The target is the CRISPR-associated endonuclease Cas2 from the Parcubacteria group.

Target sequence: MRLPITDEFLWKLYDFTEELDKTYDFFAPRTPYEIVYPEIHRLKREYQRSSARTGFSQFVQNLQNRGYIQVKALKGTRGVILTPKGAERALRIKLKFVKKKKRKDNKWIMIIFDIPEKQRRARELFRNALINLGYQKLQKSVWVCPYDVHKETEEAIRAYRSIPYVKLFIIEEII

Starting minibinder: MVRIELYEDGKLIARIVQNVSVERSLRNVDDMAEYIRRSEGDKADVTVTIRQDGDVVNAVIRIEHRGRRRQ

Here is the predicted structure of the unmutated complex.
């Protein structure tokens, strides 16, 4: 499936960030010390392989103006930082386009979770992530999924800082 | 084998089968009930009933909301 060029760019940048930083926290303040993101020239080369008609500089400026990225100086070049807004959008897109293959063992993933009201936004985003992965709600706190998405579920749990509020089970059957 | 039934306000919303040890299954039942209790707070009573029926252990989790008592 082909993505809009904006979504593809944000997704690729998110994957690079995930590689360097095991957990991206949408809700924690970012320190401004070290910016370890791809060089802008590398991103430009990848963009030029696309069928986009907008020039790369204008494209980057548009994303920055929309609040999805920031461009910051690095030694001898510039780096691109994904903002919390950009990272949230990238993750939402990534999870929406995960291939949802039924598990080969015909079992289900069950997730139970209780994210506090203080973190209502994280709770709503996490629920949306589960919906995008193909989870079905049995009860407010109990959701199930027949798809092979355990890895993506764990990524969502980390991304929305839900580890202390979640348990995962594999279950044989739901009737 | 442990069969888990989840009721909410008298309505059966799921039957769940797990093929793990009985001890592990009952811990999972307790975990489910705990998370539901924390999520519902004082809005609902959550009870667990465990019965053995031959080779099958039946665990029933009942969620009963307080605010609109059935009369």
């Amino acid at each position: 499936m082909r993505l809009p060029i904006t979504d593809e760019f944000l997704w690729k940048l998110y994957d690079f960030t995930e590689e360097l930083d095991k957990t991206y926290d949408f809700f924690a303040p970012r320190t401004p010390y070290e910016i370890v993101y791809p060089e802008i020239h590398r991103l430009k080369r990848e963009y030029q392989r696309s069928s986009a008609r907008t020039g790369f500089s204008q494209f980057v400026q548009n994303l920055q103006n929309r609040g999805y990225i920031q461009v910051k100086a690095l030694k001898g070049t510039r780096g691109v930082i994904l903002t919390p807004k950009g990272a949230e959008r990238a993750l939402r897109i990534k999870l929406k386009f995960v291939k949802k293959k039924k598990r080969k063992d015909n079992k289900w993933i069950m997730i139970i979770f209780d994210i506090p009201e203080k973190q209502r936004r994280a709770r709503e985003l996490f629920r949306n992530a589960l919906i995008n992965l193909g989870y079905q709600k049995l009860q407010k706190s109990v959701w199930v999924c027949p798809y092979d998405v355990h890895k993506e579920t764990e990524e969502a749990i980390r991304a929305y800082r839900s580890i202390p509020y979640v348990k995962l089970f594999i279950i044989e059957e739901i009737i | 084998m442990v069969r888990i039934e989840l009721y909410e306000d008298g309505k059966l919303i799921a039957r769940i089968v797990q093929n793990v040890s009985v001890e592990r299954s009952l811990r999972n039942v307790d975990d489910m009930a705990e998370y539901i209790r924390r999520s519902e707070g004082d809005k609902a009573d959550v009870t667990v009933t465990i019965r053995q029926d031959g080779d099958v252990v039946n665990a029933v989790i009942r969620i009963e909301h307080r605010g609109r008592r059935r009369q």

All structures and effects on binding described here come from computer predictions of the complex, not from experiments.

## Variant 1: D31P

D31P, in the binder's first helix, is expected to hurt. D31 rests against the target's K167 and forms a salt bridge with it, whereas proline only grazes that lysine. Proline also lacks the backbone NH that a helix uses for hydrogen bonding, so the cost could come from strain as well as lost contact. The starting sequence remains the working design.

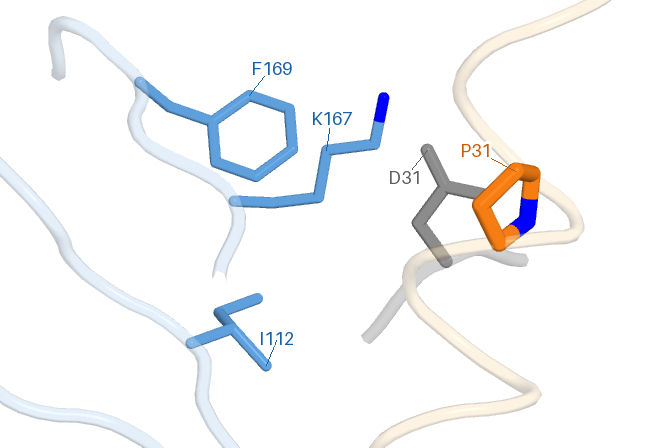
D31P near target residues I112, K167 and F169, with the old side chain in gray, the new one in orange and the target's residues in blue. Here and below, any dashes link polar atoms that lie close in one sampled model; the text goes by what most predictions agree on, which may be fewer bonds.

## Variant 2: R15K

Predicted binding is improved by R15K, in the binder's second strand. Both residues make a backbone-to-backbone hydrogen bond with the target's I175, but lysine also packs against that isoleucine. Its slimmer side chain may settle more easily beside a hydrophobic neighbor while keeping the positive charge. K15 joins the working design.

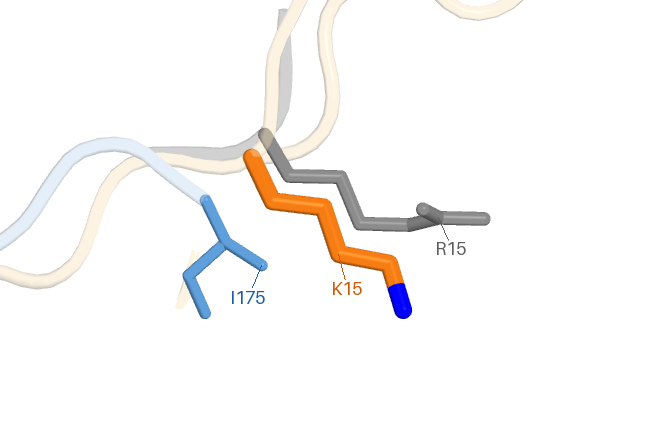
R15K beside the target's I175.

## Variant 3: I16P

The calculation strongly disfavors I16P, one step along the same strand. I16 lies against the target's M110 and I171, and with proline there the complex has no reliable predicted arrangement. The likely trouble is that proline removes much of a hydrophobic side chain and fits poorly in a strand that pairs with the target. The working design keeps I16.

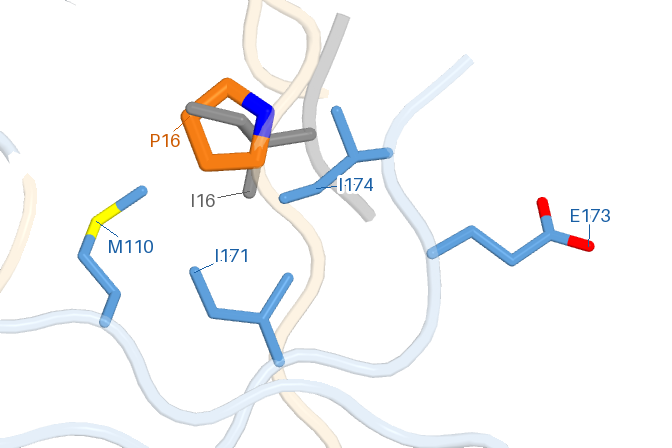
I16P, with the variant laid onto the earlier design's pose, near target residues M110, I171, E173 and I174.

## Variant 4: S39E

With S39E in the first helix, the modelled interaction gets weaker. The binder's serine hydrogen-bonds to the target's S141. Glutamate gives up that bond, leans on K140 and S141, and reaches the target's R123 and R127 to form salt bridges. Those look attractive, but they apparently fail to repay the cost of fitting a larger, charged group here. S39 stays.

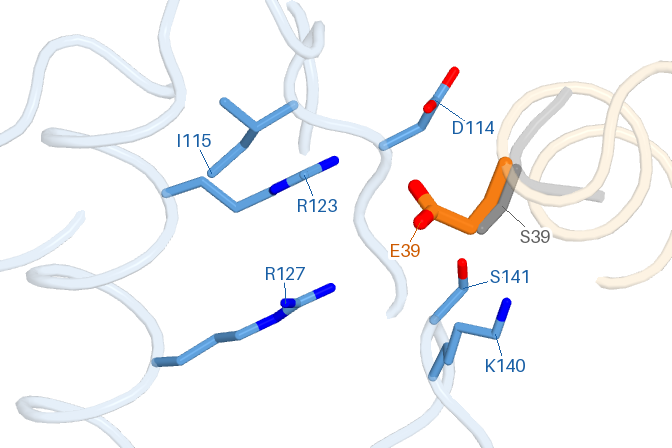
S39E among target residues D114, I115, R123, R127, K140 and S141.

## Variant 5: N19R

N19R, in the loop after the binder's second strand, has a positive predicted effect. Asparagine simply touches the target's E172, while arginine keeps that contact and adds a hydrogen bond to it through the backbone. Some packing is lost nearby, between binder K15 and target I175, I16 and M110, and V17 and E172. The new bond may outweigh this by securing the end of the strand. R19 is carried forward.

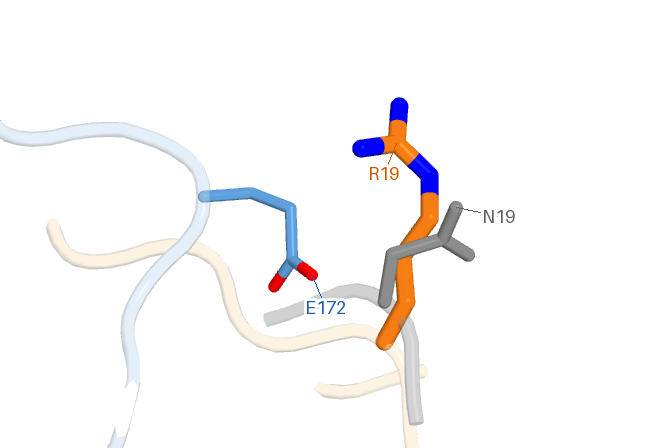
N19R next to the target's E172.

## Variant 6: Q18L

Q18L, at the end of the second strand, reduces predicted binding. In the working design, the binder's glutamine hydrogen-bonds to the backbone of the target's I170. Leucine cannot do that with its side chain and packs against F169 and I171 instead. The packing lost in the previous variant returns, but binder R19 loses its backbone bond to E172. This suggests that polar anchoring is worth more here than extra hydrophobic contact, and Q18 is retained.

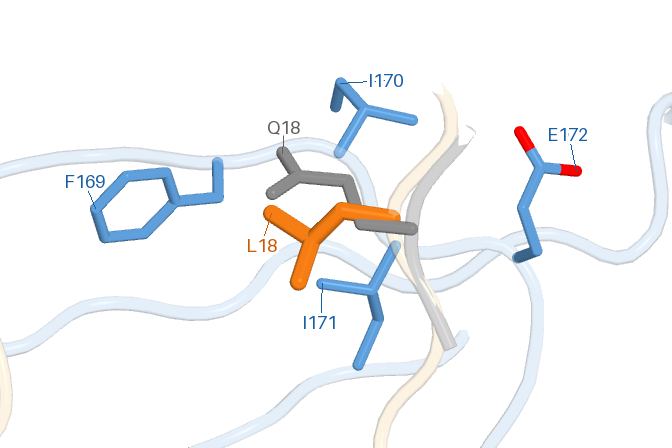
Q18L alongside target residues F169, I170, I171 and E172.

## Variant 7: R19A

The predicted effect of R19A is strongly negative. Alanine still touches the target's E172, but the backbone hydrogen bond disappears, and the binder's Y35 loses contact with the target's F113. Gains elsewhere, including a hydrogen bond from binder E8 to target Q139, do not compensate. Alanine has the same backbone atoms as arginine, so the side chain probably influences how the loop sits. The working design keeps R19.

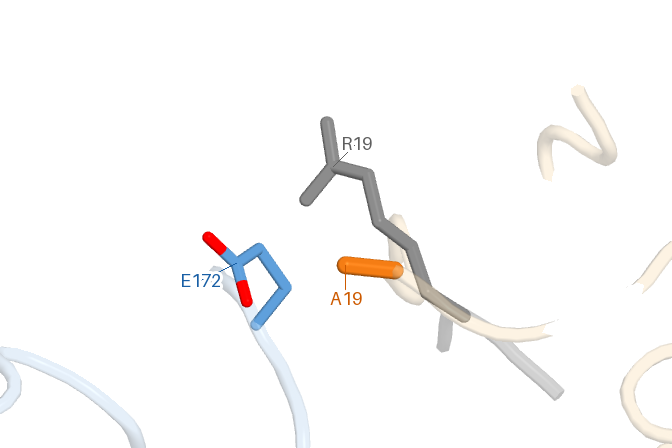
R19A beside the target's E172.

## Variant 8: E8K

E8K, a charge reversal in the binder's first strand, is expected to hurt badly. Glutamate only brushes the target's Q139, and lysine makes fuller contact with it. Elsewhere, binder M32 gains contact with target F169, but R19 loses its backbone bond to E172 and E40 loses its salt bridge with the target's K140. A positive charge near K140 may shift the binder enough to disturb both. The edit is dropped.

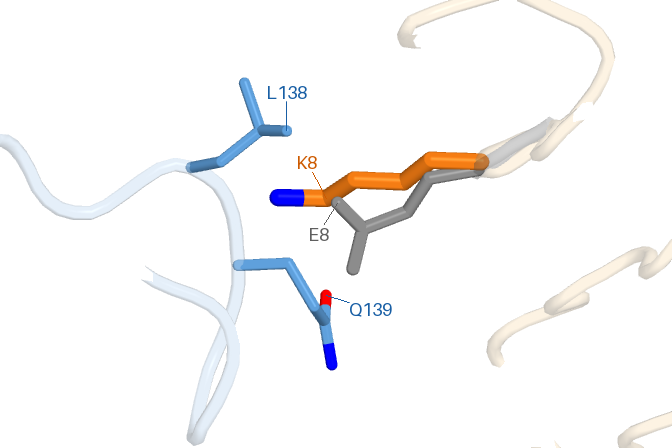
E8K, with the old binder laid onto the new pose, near target residues L138 and Q139.

## Variant 9: I36W

Predicted binding falls sharply with I36W, in the first helix. The binder's isoleucine sits against the target's V142, and the tryptophan variant cannot be placed on the target with any confidence. There are no trustworthy new contacts to read, but the simplest inference is that the large ring does not fit a space suited to isoleucine. I36 remains in place.

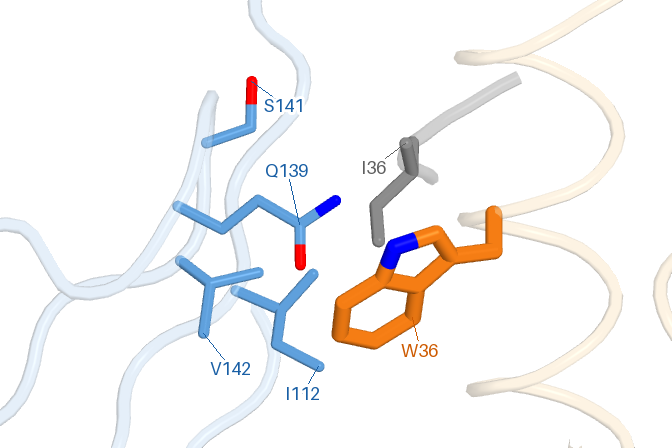
I36W near target residues I112, Q139, S141 and V142.

## Variant 10: S39T

S39T adds just a methyl group, and the modelled interaction gets much weaker. Threonine keeps the hydrogen bond to the target's S141 and also presses against K140 and S141. Farther off, binder I16 regains contact with target M110, while R19 loses its backbone bond to E172. The local contacts do not explain so large a drop, although this result and S39E both suggest little tolerance for anything bigger than serine. S39 is kept.

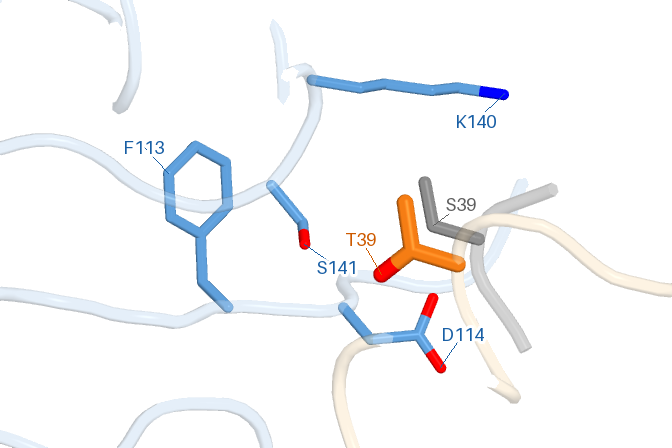
S39T among target residues F113, D114, K140 and S141.

## Variant 11: R19H

R19H is heavily disfavored by the calculation. Where the binder's arginine packs against the target's E172 and bonds to it through the backbone, histidine makes only glancing contact with E172 and K107. Binder K15 and I16 recover their packing with I175 and M110, as they also do with alanine at 19, and again it is not enough. The missing backbone bond is a plausible common cause. R19 stays in the working design.

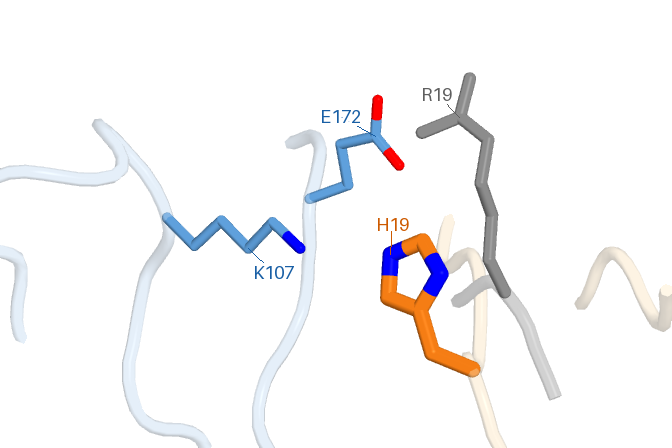
R19H near target residues K107 and E172.

## Variant 12: E5L

For E5L, in the binder's first strand, the predicted effect is negative. Neither glutamate nor leucine makes lasting contact with the target. The changes elsewhere look helpful, with binder K15 packing against I175 and R19 forming a salt bridge with the target's E173, so the contacts leave this result unexplained. The working design retains E5.

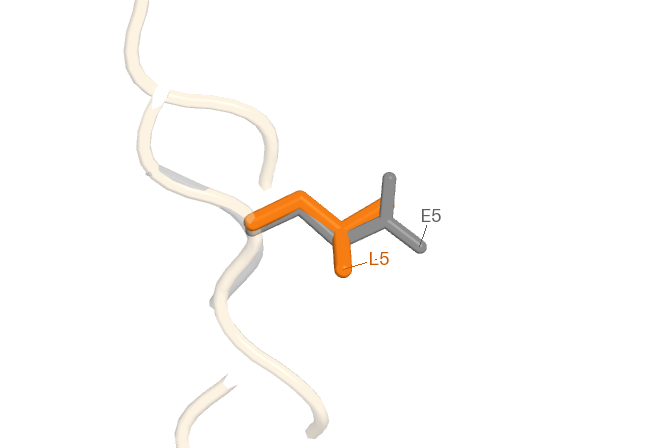
E5L, with no target residue close enough to be drawn.

## Variant 13: V17Y

V17Y, in the second strand, greatly reduces predicted binding. The binder's valine pairs backbone to backbone with the target's E172 and E173. Tyrosine packs against E173 and I175 but keeps only the pairing with E172. The hydrogen bonds from binder Q18 to I170 and from R19 to E172 vanish too. The bulky ring seems to pull this stretch out of alignment with the target's strand, so V17 stays.

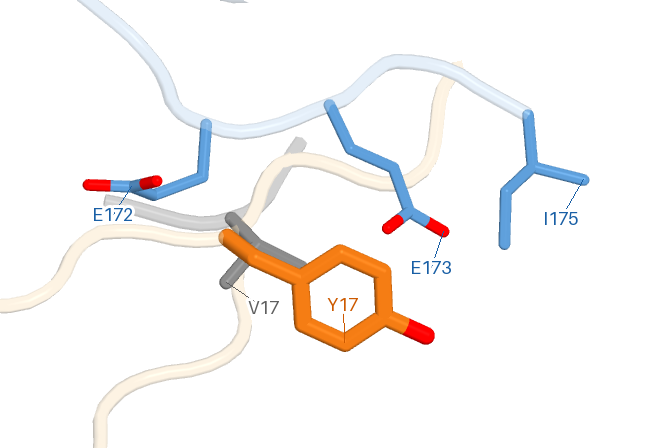
V17Y against target residues E172, E173 and I175.

## Variant 14: M32I

M32I, in the first helix, is expected to help. Isoleucine touches the same target residues as methionine, M110 and I112. Meanwhile, binder K15 regains its contact with I175, and I36 picks up the target's Q139. A shorter, less flexible hydrophobic side chain may seat the helix more snugly on the target's sheet. I32 becomes part of the working design.

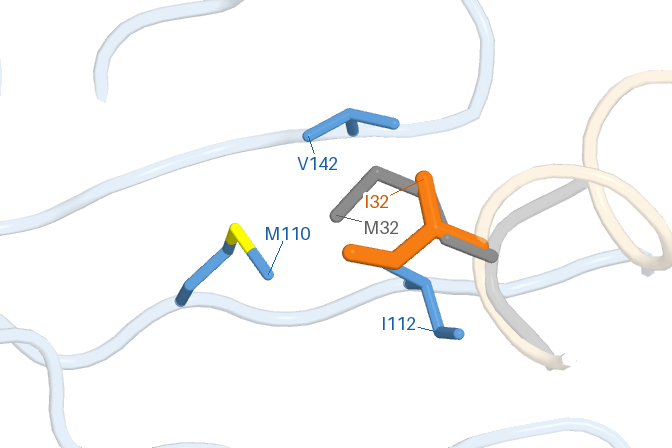
M32I near target residues M110, I112 and V142.

## Variant 15: I16S

The calculation comes out strongly against I16S. The binder's I16 packs against the target's I171, and replacing it with serine leaves no dependable model of the complex. Serine lacks proline's backbone restrictions, yet the outcome resembles that of I16P. Together they suggest that the hydrophobic bulk of isoleucine matters in its own right. I16 is retained.

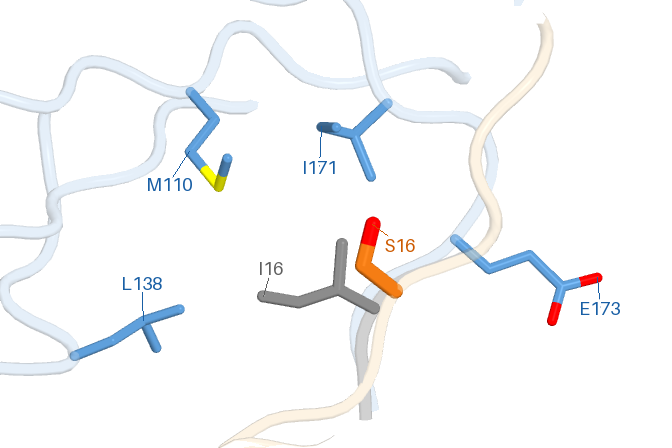
I16S, with the variant laid onto the earlier design's pose, near target residues M110, L138, I171 and E173.

## Variant 16: D31Y

Predicted binding is essentially unchanged by D31Y. Tyrosine gives up the salt bridge with the target's K167 but still lies against that lysine. The charge pair therefore seems dispensable, and the earlier penalty for proline more likely reflects lost packing or a disturbed helix. With nothing gained, the working design keeps D31.

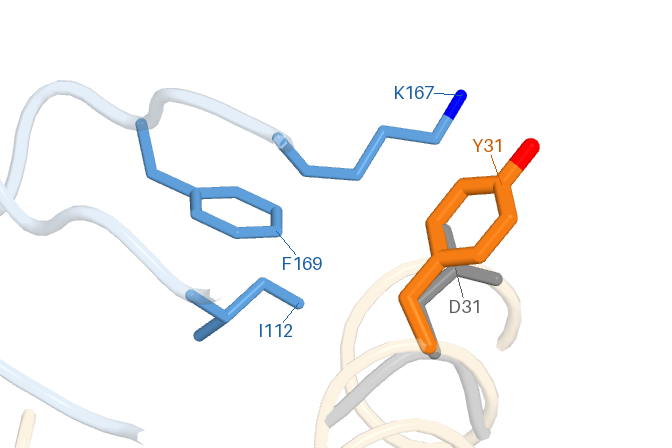
D31Y near target residues I112, K167 and F169.

## Variant 17: R19Y

R19Y leaves the modelled interaction about as strong as before. Like arginine, tyrosine packs against the target's E172 and makes the backbone hydrogen bond to it, so a positive charge does not appear necessary. The residues that support this bond, arginine and tyrosine, fare better than those that do not: asparagine, alanine and histidine. R19 remains in the working design.

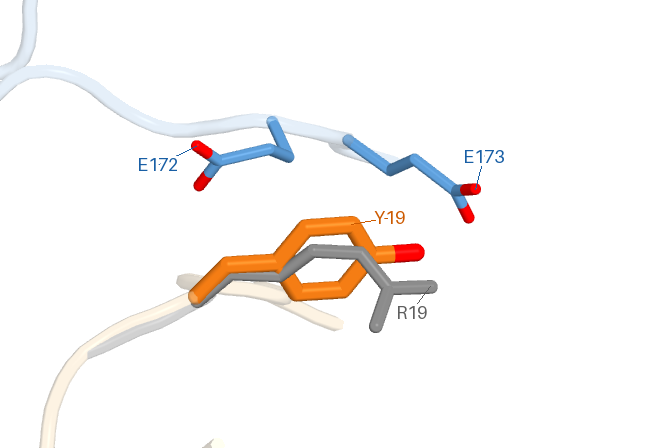
R19Y beside target residues E172 and E173.

## Variant 18: R38S

The predicted effect of R38S, in the first helix, is roughly neutral. The binder's arginine forms a salt bridge with the target's D114, and serine replaces it with a hydrogen bond to the same residue. Either kind of polar partner seems to satisfy this aspartate. The edit is not carried forward.

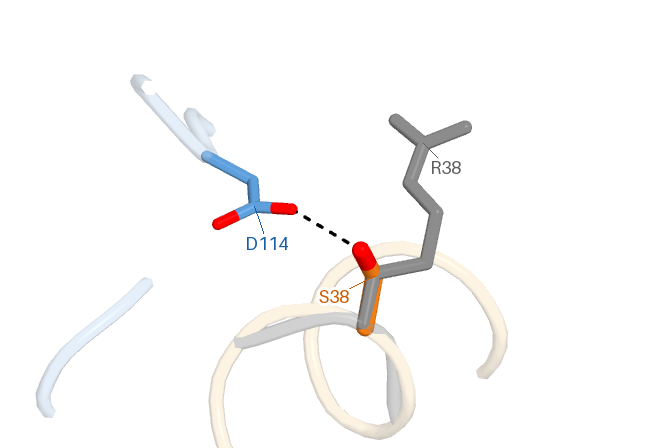
R38S next to the target's D114.

## The final design

The best design combines R15K, N19R and M32I, and its predicted binding is much better than that of the starting sequence, with a confidently modelled interface.

Final sequence: MVRIELYEDGKLIAKIVQRVSVERSLRNVDDIAEYIRRSEGDKADVTVTIRQDGDVVNAVIRIEHRGRRRQ

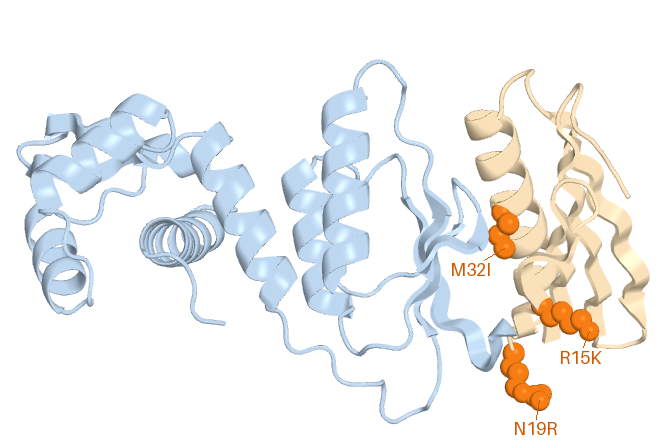
The whole final complex, with the target in pale blue, the binder in pale orange and the side chains that differ from the start as orange spheres.

## What this target wants

The predictions favor a binder that lays a strand along the target's I170 to I175. Binder K15 and V17 provide the backbone pairing, with lysine preferred to arginine at 15 and compact valine to tyrosine at 17. Position 16 calls for a hydrophobic side chain such as isoleucine against the target's I171. At 18, glutamine supplies a hydrogen bond to the backbone of I170, and position 19 does best with a residue that supports the backbone bond to E172, such as arginine or tyrosine.

The binder's helix covers the neighboring sheet. Here the calculation favors isoleucine at 32, against the target's M110 and I112, and at 36, against Q139 and V142, with a small serine at 39 bonding to S141. Binder Y35 spans the target's I112, F113 and Y165 to K167, and E40 engages Q139 and K140, though neither position was varied. Positions 31 and 38 are more forgiving, since each can trade its salt bridge for another contact with the same target residue.

The predictions argue against proline at binder positions 16 and 31, serine at 16, larger side chains at 17, 36 and 39, and alanine or histidine at 19. They also favor keeping E5 and E8, despite their having little or no contact with the target. Extra packing or a new salt bridge is generally a poor modelled trade when it costs the hydrogen bonds that hold the strand and helix in place.